The target is a DUF3786 domain-containing protein from the TACK group.

Target sequence: MEARSTLRPSDLIDIRGFEGGQAHHRFLVESLKQRLPVIKHLSRDDAARVAEALGGELVDFKIDEATEWALKVSPFKGFYIYFVLQRYSPEFEDRLLAFYNKEAPELGVPAEDASDFTVLYANAIIYAARRTLNRELPRLSRYL

Starting nanobody, numbered sequentially along the chain: EVQLVESGGGLVQAGGSLRLSCVASGITYDLVDMAWYRQPPGNERDWVATIDPVSTFYADSVKGRFTVSRDNAKNTLYLQMNSLEPEDTATYYCWDFENLIWGQGTLVTVSS

Every structure and binding outcome here is a computer prediction, and none comes from an assay.

The first mutant is D33→Y, and it is predicted to bind far more loosely than the starting design. In CDR1, D33 rests against the target's L120 and Y127 and hydrogen bonds to N123 and Y127. With tyrosine, no reliable binding arrangement emerges. The ring is probably too bulky for a spot that suits a short hydrogen-bond acceptor, so D33 stays.

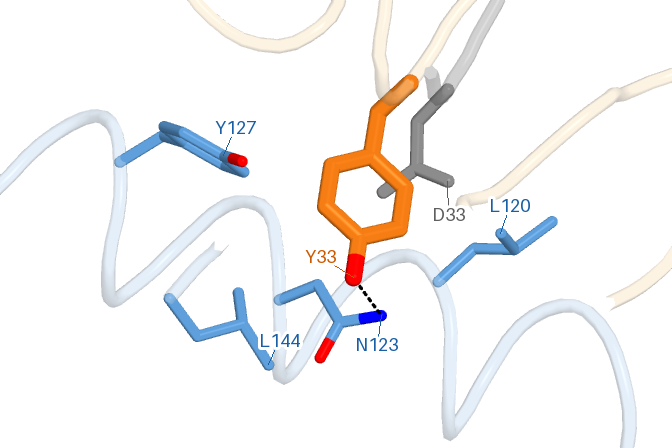
D33→Y beside target residues L120, N123, Y127 and L144, with the old side chain in gray, the new one in orange and the target's residues in blue. In every panel, a dashed line is a polar contact in that particular model; the description keeps to bonds found in a majority of the models.

Bottom line on E98→R: improved predicted binding. The CDR3 glutamate touches only the target's Y127, while arginine reaches Y143 as well. Its long chain and flat, positive tip suit aromatic rings, which may outweigh the lost contact between binder T50 and target L120. This mutant becomes the current lead.

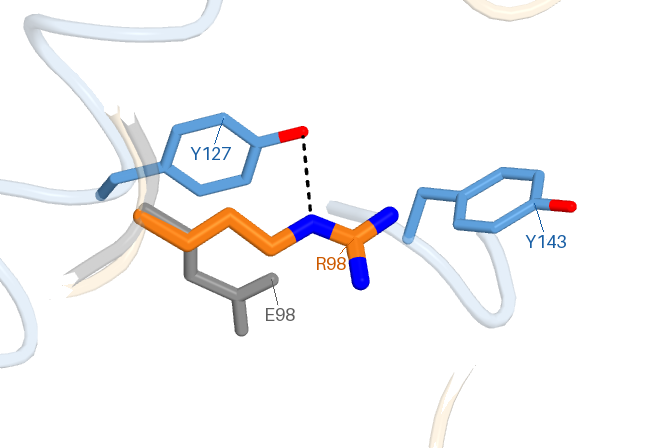
E98→R with the target's Y127 and Y143.

With D33→P, predicted binding deteriorates sharply, and the nanobody finds no convincing place on the target. Proline cannot make the aspartate's hydrogen bonds to the target's N123 and Y127, and it constrains the backbone. Since a compact replacement fares as badly as a large one, bulk is unlikely to be the whole story. The edit is dropped.

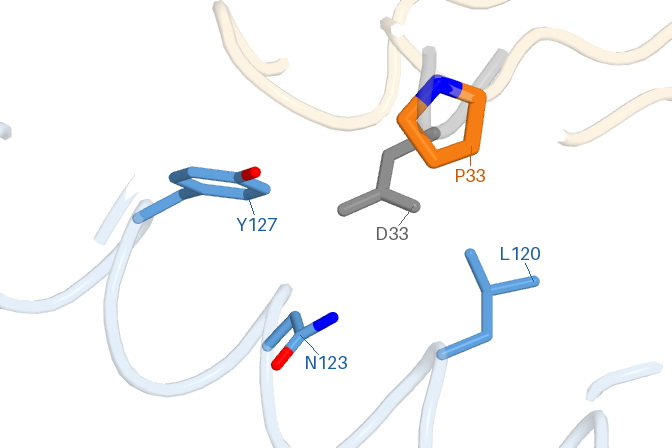
D33→P with the target's L120, N123 and Y127.

The way I see it, S55→I is a non-event for predicted binding. The CDR2 serine only grazes the target's D116, and isoleucine leans on it more fully. A greasy side chain presumably gains little from a charged neighbor, and the current lead keeps its serine.

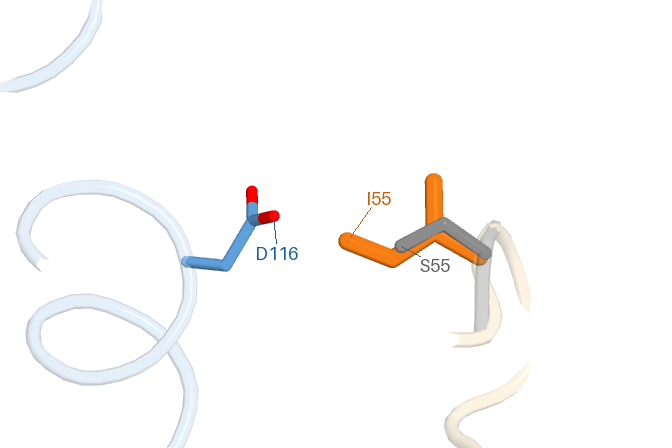
S55→I next to the target's D116.

Next is V32→Y/S55→I/F57→A, modelled as a far looser binder than the current lead, with no trustworthy placement. Before the edits, binder V32 touches target Y143, and binder F57 covers target D116 and F117. S55→I made little difference alone, so suspicion falls on crowding by tyrosine or the gap left by alanine, though this mutant cannot separate them. None of the edits is kept.

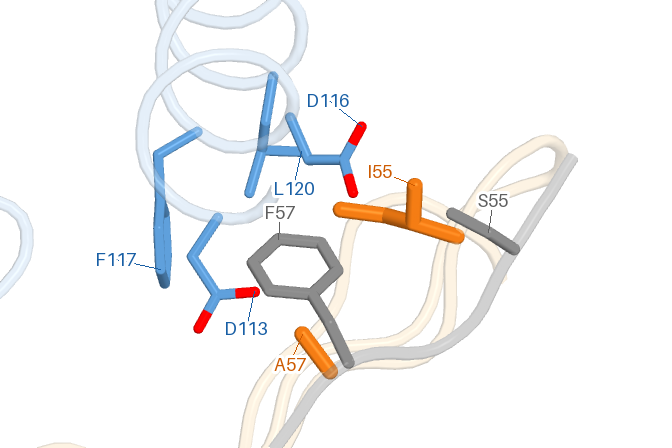
F57→A and S55→I with the target's D113, D116, F117 and L120.

The verdict on F57→L: greatly improved predicted binding. Leucine keeps the same target partners, D116 and F117. Elsewhere on the binder, S55 gains a hydrogen bond to D116, while framework residue Y37 loses one to the backbone of the target's P75. The contacts hardly explain so large a gain, but a smaller hydrophobic side chain may let CDR2 settle more comfortably against the helix. L57 joins the current lead.

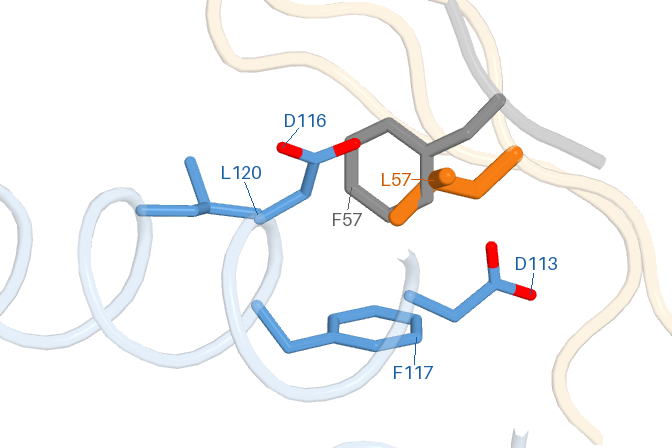
F57→L among the target's D113, D116, F117 and L120.

For D52→S, binding is expected to improve. The CDR2 aspartate just brushes the target's D116, and serine makes no lasting contact at all. The gains appear at other binder residues: T50 returns to target L120, S55 lies against D116, and K63 forms a salt bridge with D113. Removing a negative charge near an acidic patch plausibly eases repulsion. The edit is carried forward.

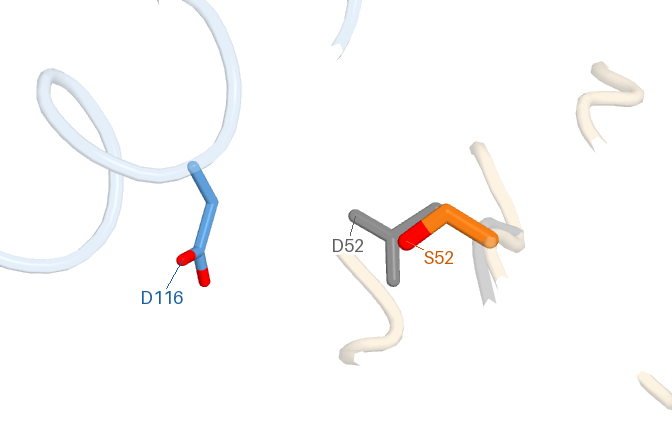
D52→S near the target's D116.

I read V32→D as a loss for predicted binding. Valine sits against the target's Y143, but aspartate holds on to nothing. The binder also gives up D30's hydrogen bond to Y143, T50's contact with L120 and S55's with D116. Trading a small hydrophobic contact for a charge seems to unsettle this version of the interface, and the current lead is unchanged.

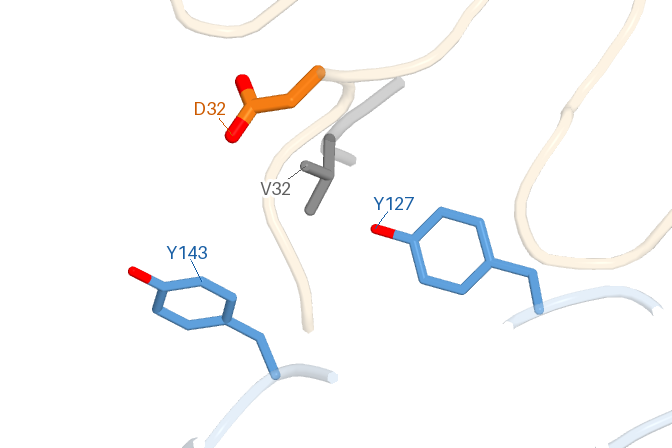
V32→D with the target's Y127 and Y143.

The Y29→D mutant is predicted to bind about as tightly as the current lead. Neither side chain engages the target consistently from this CDR1 position, which may be why so different a residue is tolerated. Binder S55 and R98 lose their contacts with target D116 and Y143, respectively, at no clear cost. The edit is not adopted.

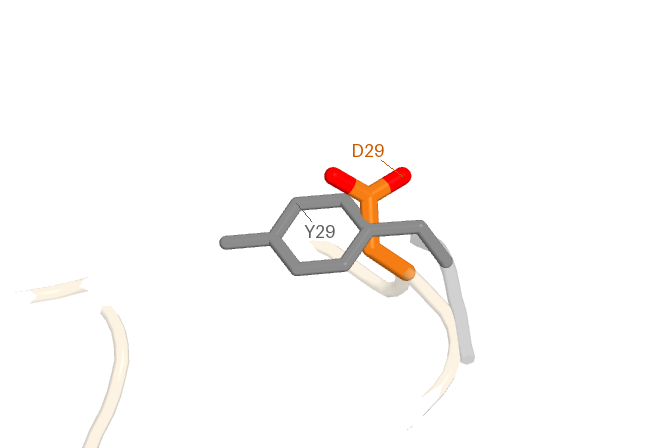
Y29→D, with no target residue close enough to be drawn.

Bottom line on F97→D: much poorer predicted binding. In CDR3, the phenylalanine nestles against the target's L120, Y121 and Y127, a hydrophobic and aromatic surface ill suited to a charge. With aspartate, the nanobody binds in a different arrangement, where D97 hydrogen bonds to target H25 and forms a salt bridge with R26. The move suggests that F97 anchors the original site, and it stays.

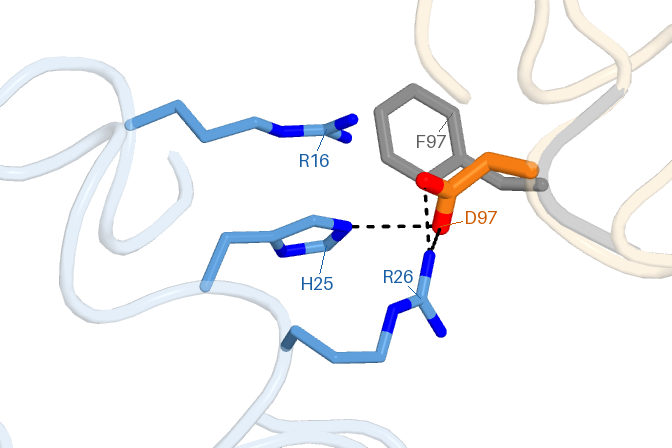
F97→D with the target's R16, H25 and R26, the old binder laid onto the new pose.

With D30→P/L57→M/R98→E, computed binding falls steeply. Proline still touches the target's Y143 but lacks the aspartate's hydrogen bond. Methionine keeps target D116 and F117 but misses D113, which leucine reaches in the current lead, and glutamate lets go of Y143. Contacts from binder T50, S55 and K63 vanish too. Undoing the earlier gain at 98 likely contributes, but the blame cannot be divided, and all three edits are discarded.

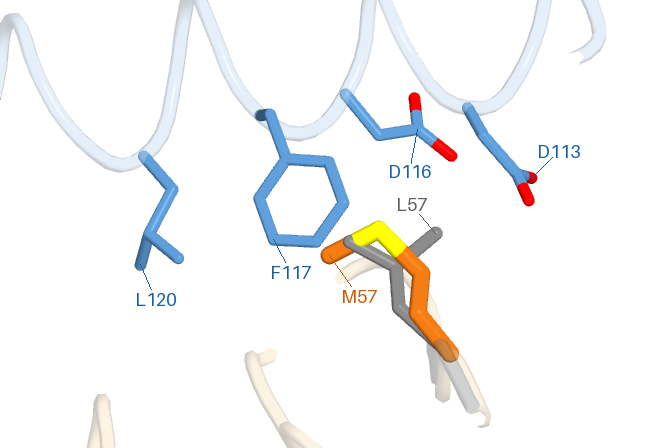
L57→M with the target's D113, D116, F117 and L120.

To my eye, S55→I, now alongside binder S52 and L57, makes no real difference to predicted binding. Serine already rests on the target's D116, and isoleucine does the same. Extra hydrophobic bulk again appears to buy nothing, so serine remains.

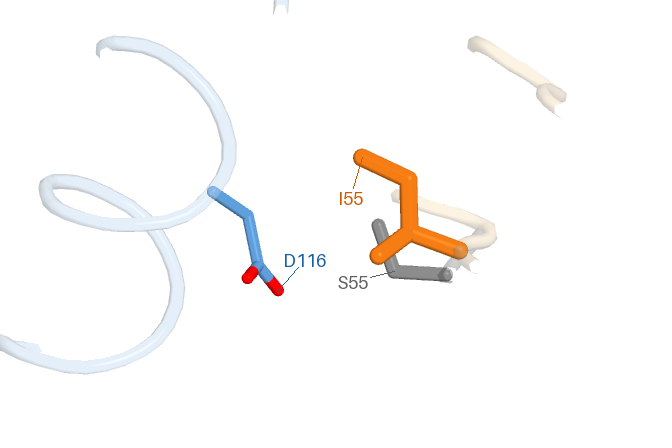
S55→I against the target's D116.

Then comes L57→F/R98→V/L100→M, predicted to be a much looser binder than the current lead. Phenylalanine loses the target's D113, and valine keeps Y127 but not Y143. In CDR3, methionine retains leucine's contacts with target A128 and R131 and adds A53. Binder T50 and S55 lose their contacts as well. Because two earlier gains are removed together, the result says little about methionine itself. The current lead stands.

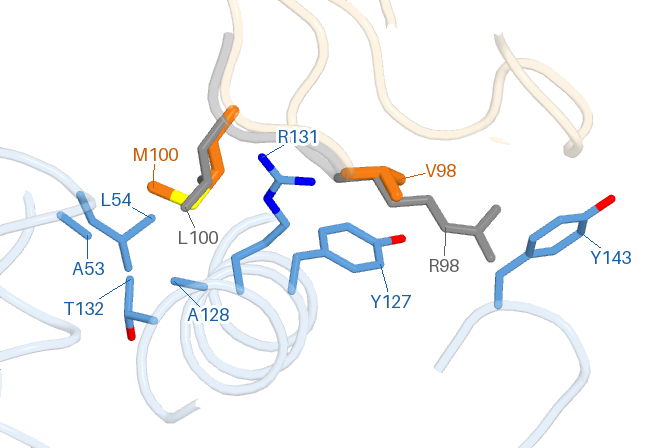
L100→M and R98→V with the target's A53, L54, Y127, A128, R131, T132 and Y143.

The result for D33→R: far poorer predicted binding, with no dependable model of the complex. Aspartate fits against the target's L120 and Y127 and hydrogen bonds to the latter, whereas arginine is long and oppositely charged. Together with tyrosine and proline, this suggests that the site needs both the size and the hydrogen bonding of aspartate, which is retained.

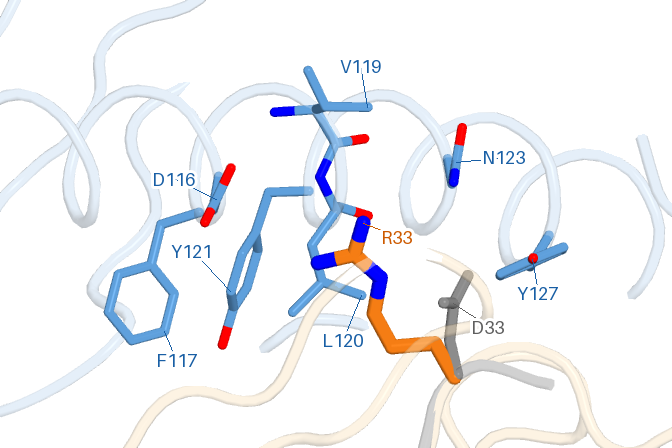
D33→R with the target's D116, F117, V119, L120, Y121, N123 and Y127, the mutant laid onto the earlier design's pose.

For Y29→D/V32→D/P53→G, predicted binding improves. Position 29, previously out of contact, now forms a salt bridge with the target's R142 and rests on Y143. Position 32 gives up Y143, and neither proline nor glycine at 53 makes steady contact. Binder F97 adds target A124, while D30 loses its hydrogen bond to Y143 and T50 leaves L120.

Alone, Y29→D was neutral and V32→D was unfavorable, so the gain appears to depend on the combination. Glycine may give the loops room to rearrange, but it was never tested by itself. All three edits enter the current lead.

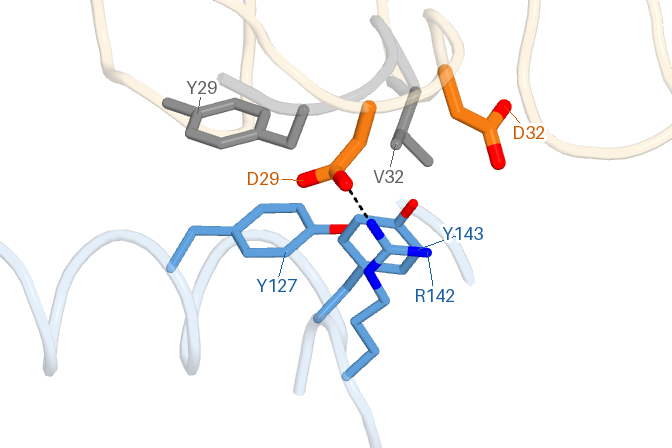
Y29→D and V32→D with the target's Y127, R142 and Y143.

That mutant is the best design overall. It carries Y29→D/V32→D/D52→S/P53→G/F57→L/E98→R, has a confidently modelled interface, and is predicted to bind far better than the starting nanobody.

Final sequence: EVQLVESGGGLVQAGGSLRLSCVASGITDDLDDMAWYRQPPGNERDWVATISGVSTLYADSVKGRFTVSRDNAKNTLYLQMNSLEPEDTATYYCWDFRNLIWGQGTLVTVSS

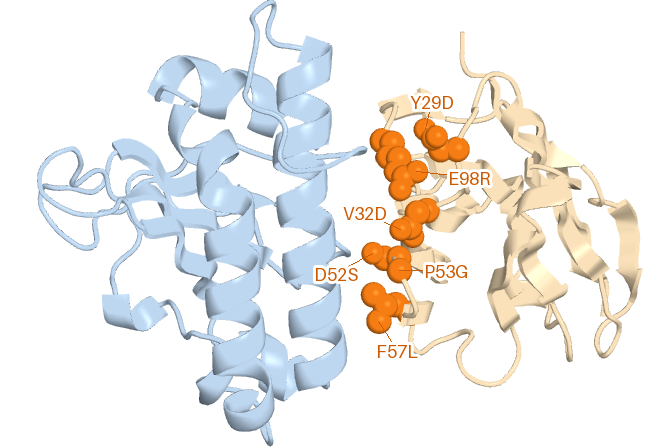
The final complex, with the target in pale blue, the binder in pale orange and the side chains that differ from the start as orange spheres.

For this target, the predictions favor a hydrophobic center with well-placed polar groups around it. The binder's aromatic F97 covers target L120, Y121, A124 and Y127, and its short, acidic D33 hydrogen bonds to N123 and Y127. Leucine is preferred to phenylalanine at binder position 57, against target D113, D116 and F117. Arginine is preferred to glutamate at 98, where it spans the target's Y127 and Y143.

Three more binder residues support the modelled interface, though none was edited alone: W47 lies on target F76 and F117, N99 hydrogen bonds to R131, and L100 rests on A128 and R131. Near the target's acidic D116, neutral serine suits position 52 and is enough at 55. Aspartate at binder position 29 can pair with target R142, but its benefit appears only alongside the edits at 32 and 53.

The predictions argue against replacing D33, putting an acidic residue at 97 or 98, restoring the negative charge at 52, or making V32→D on its own.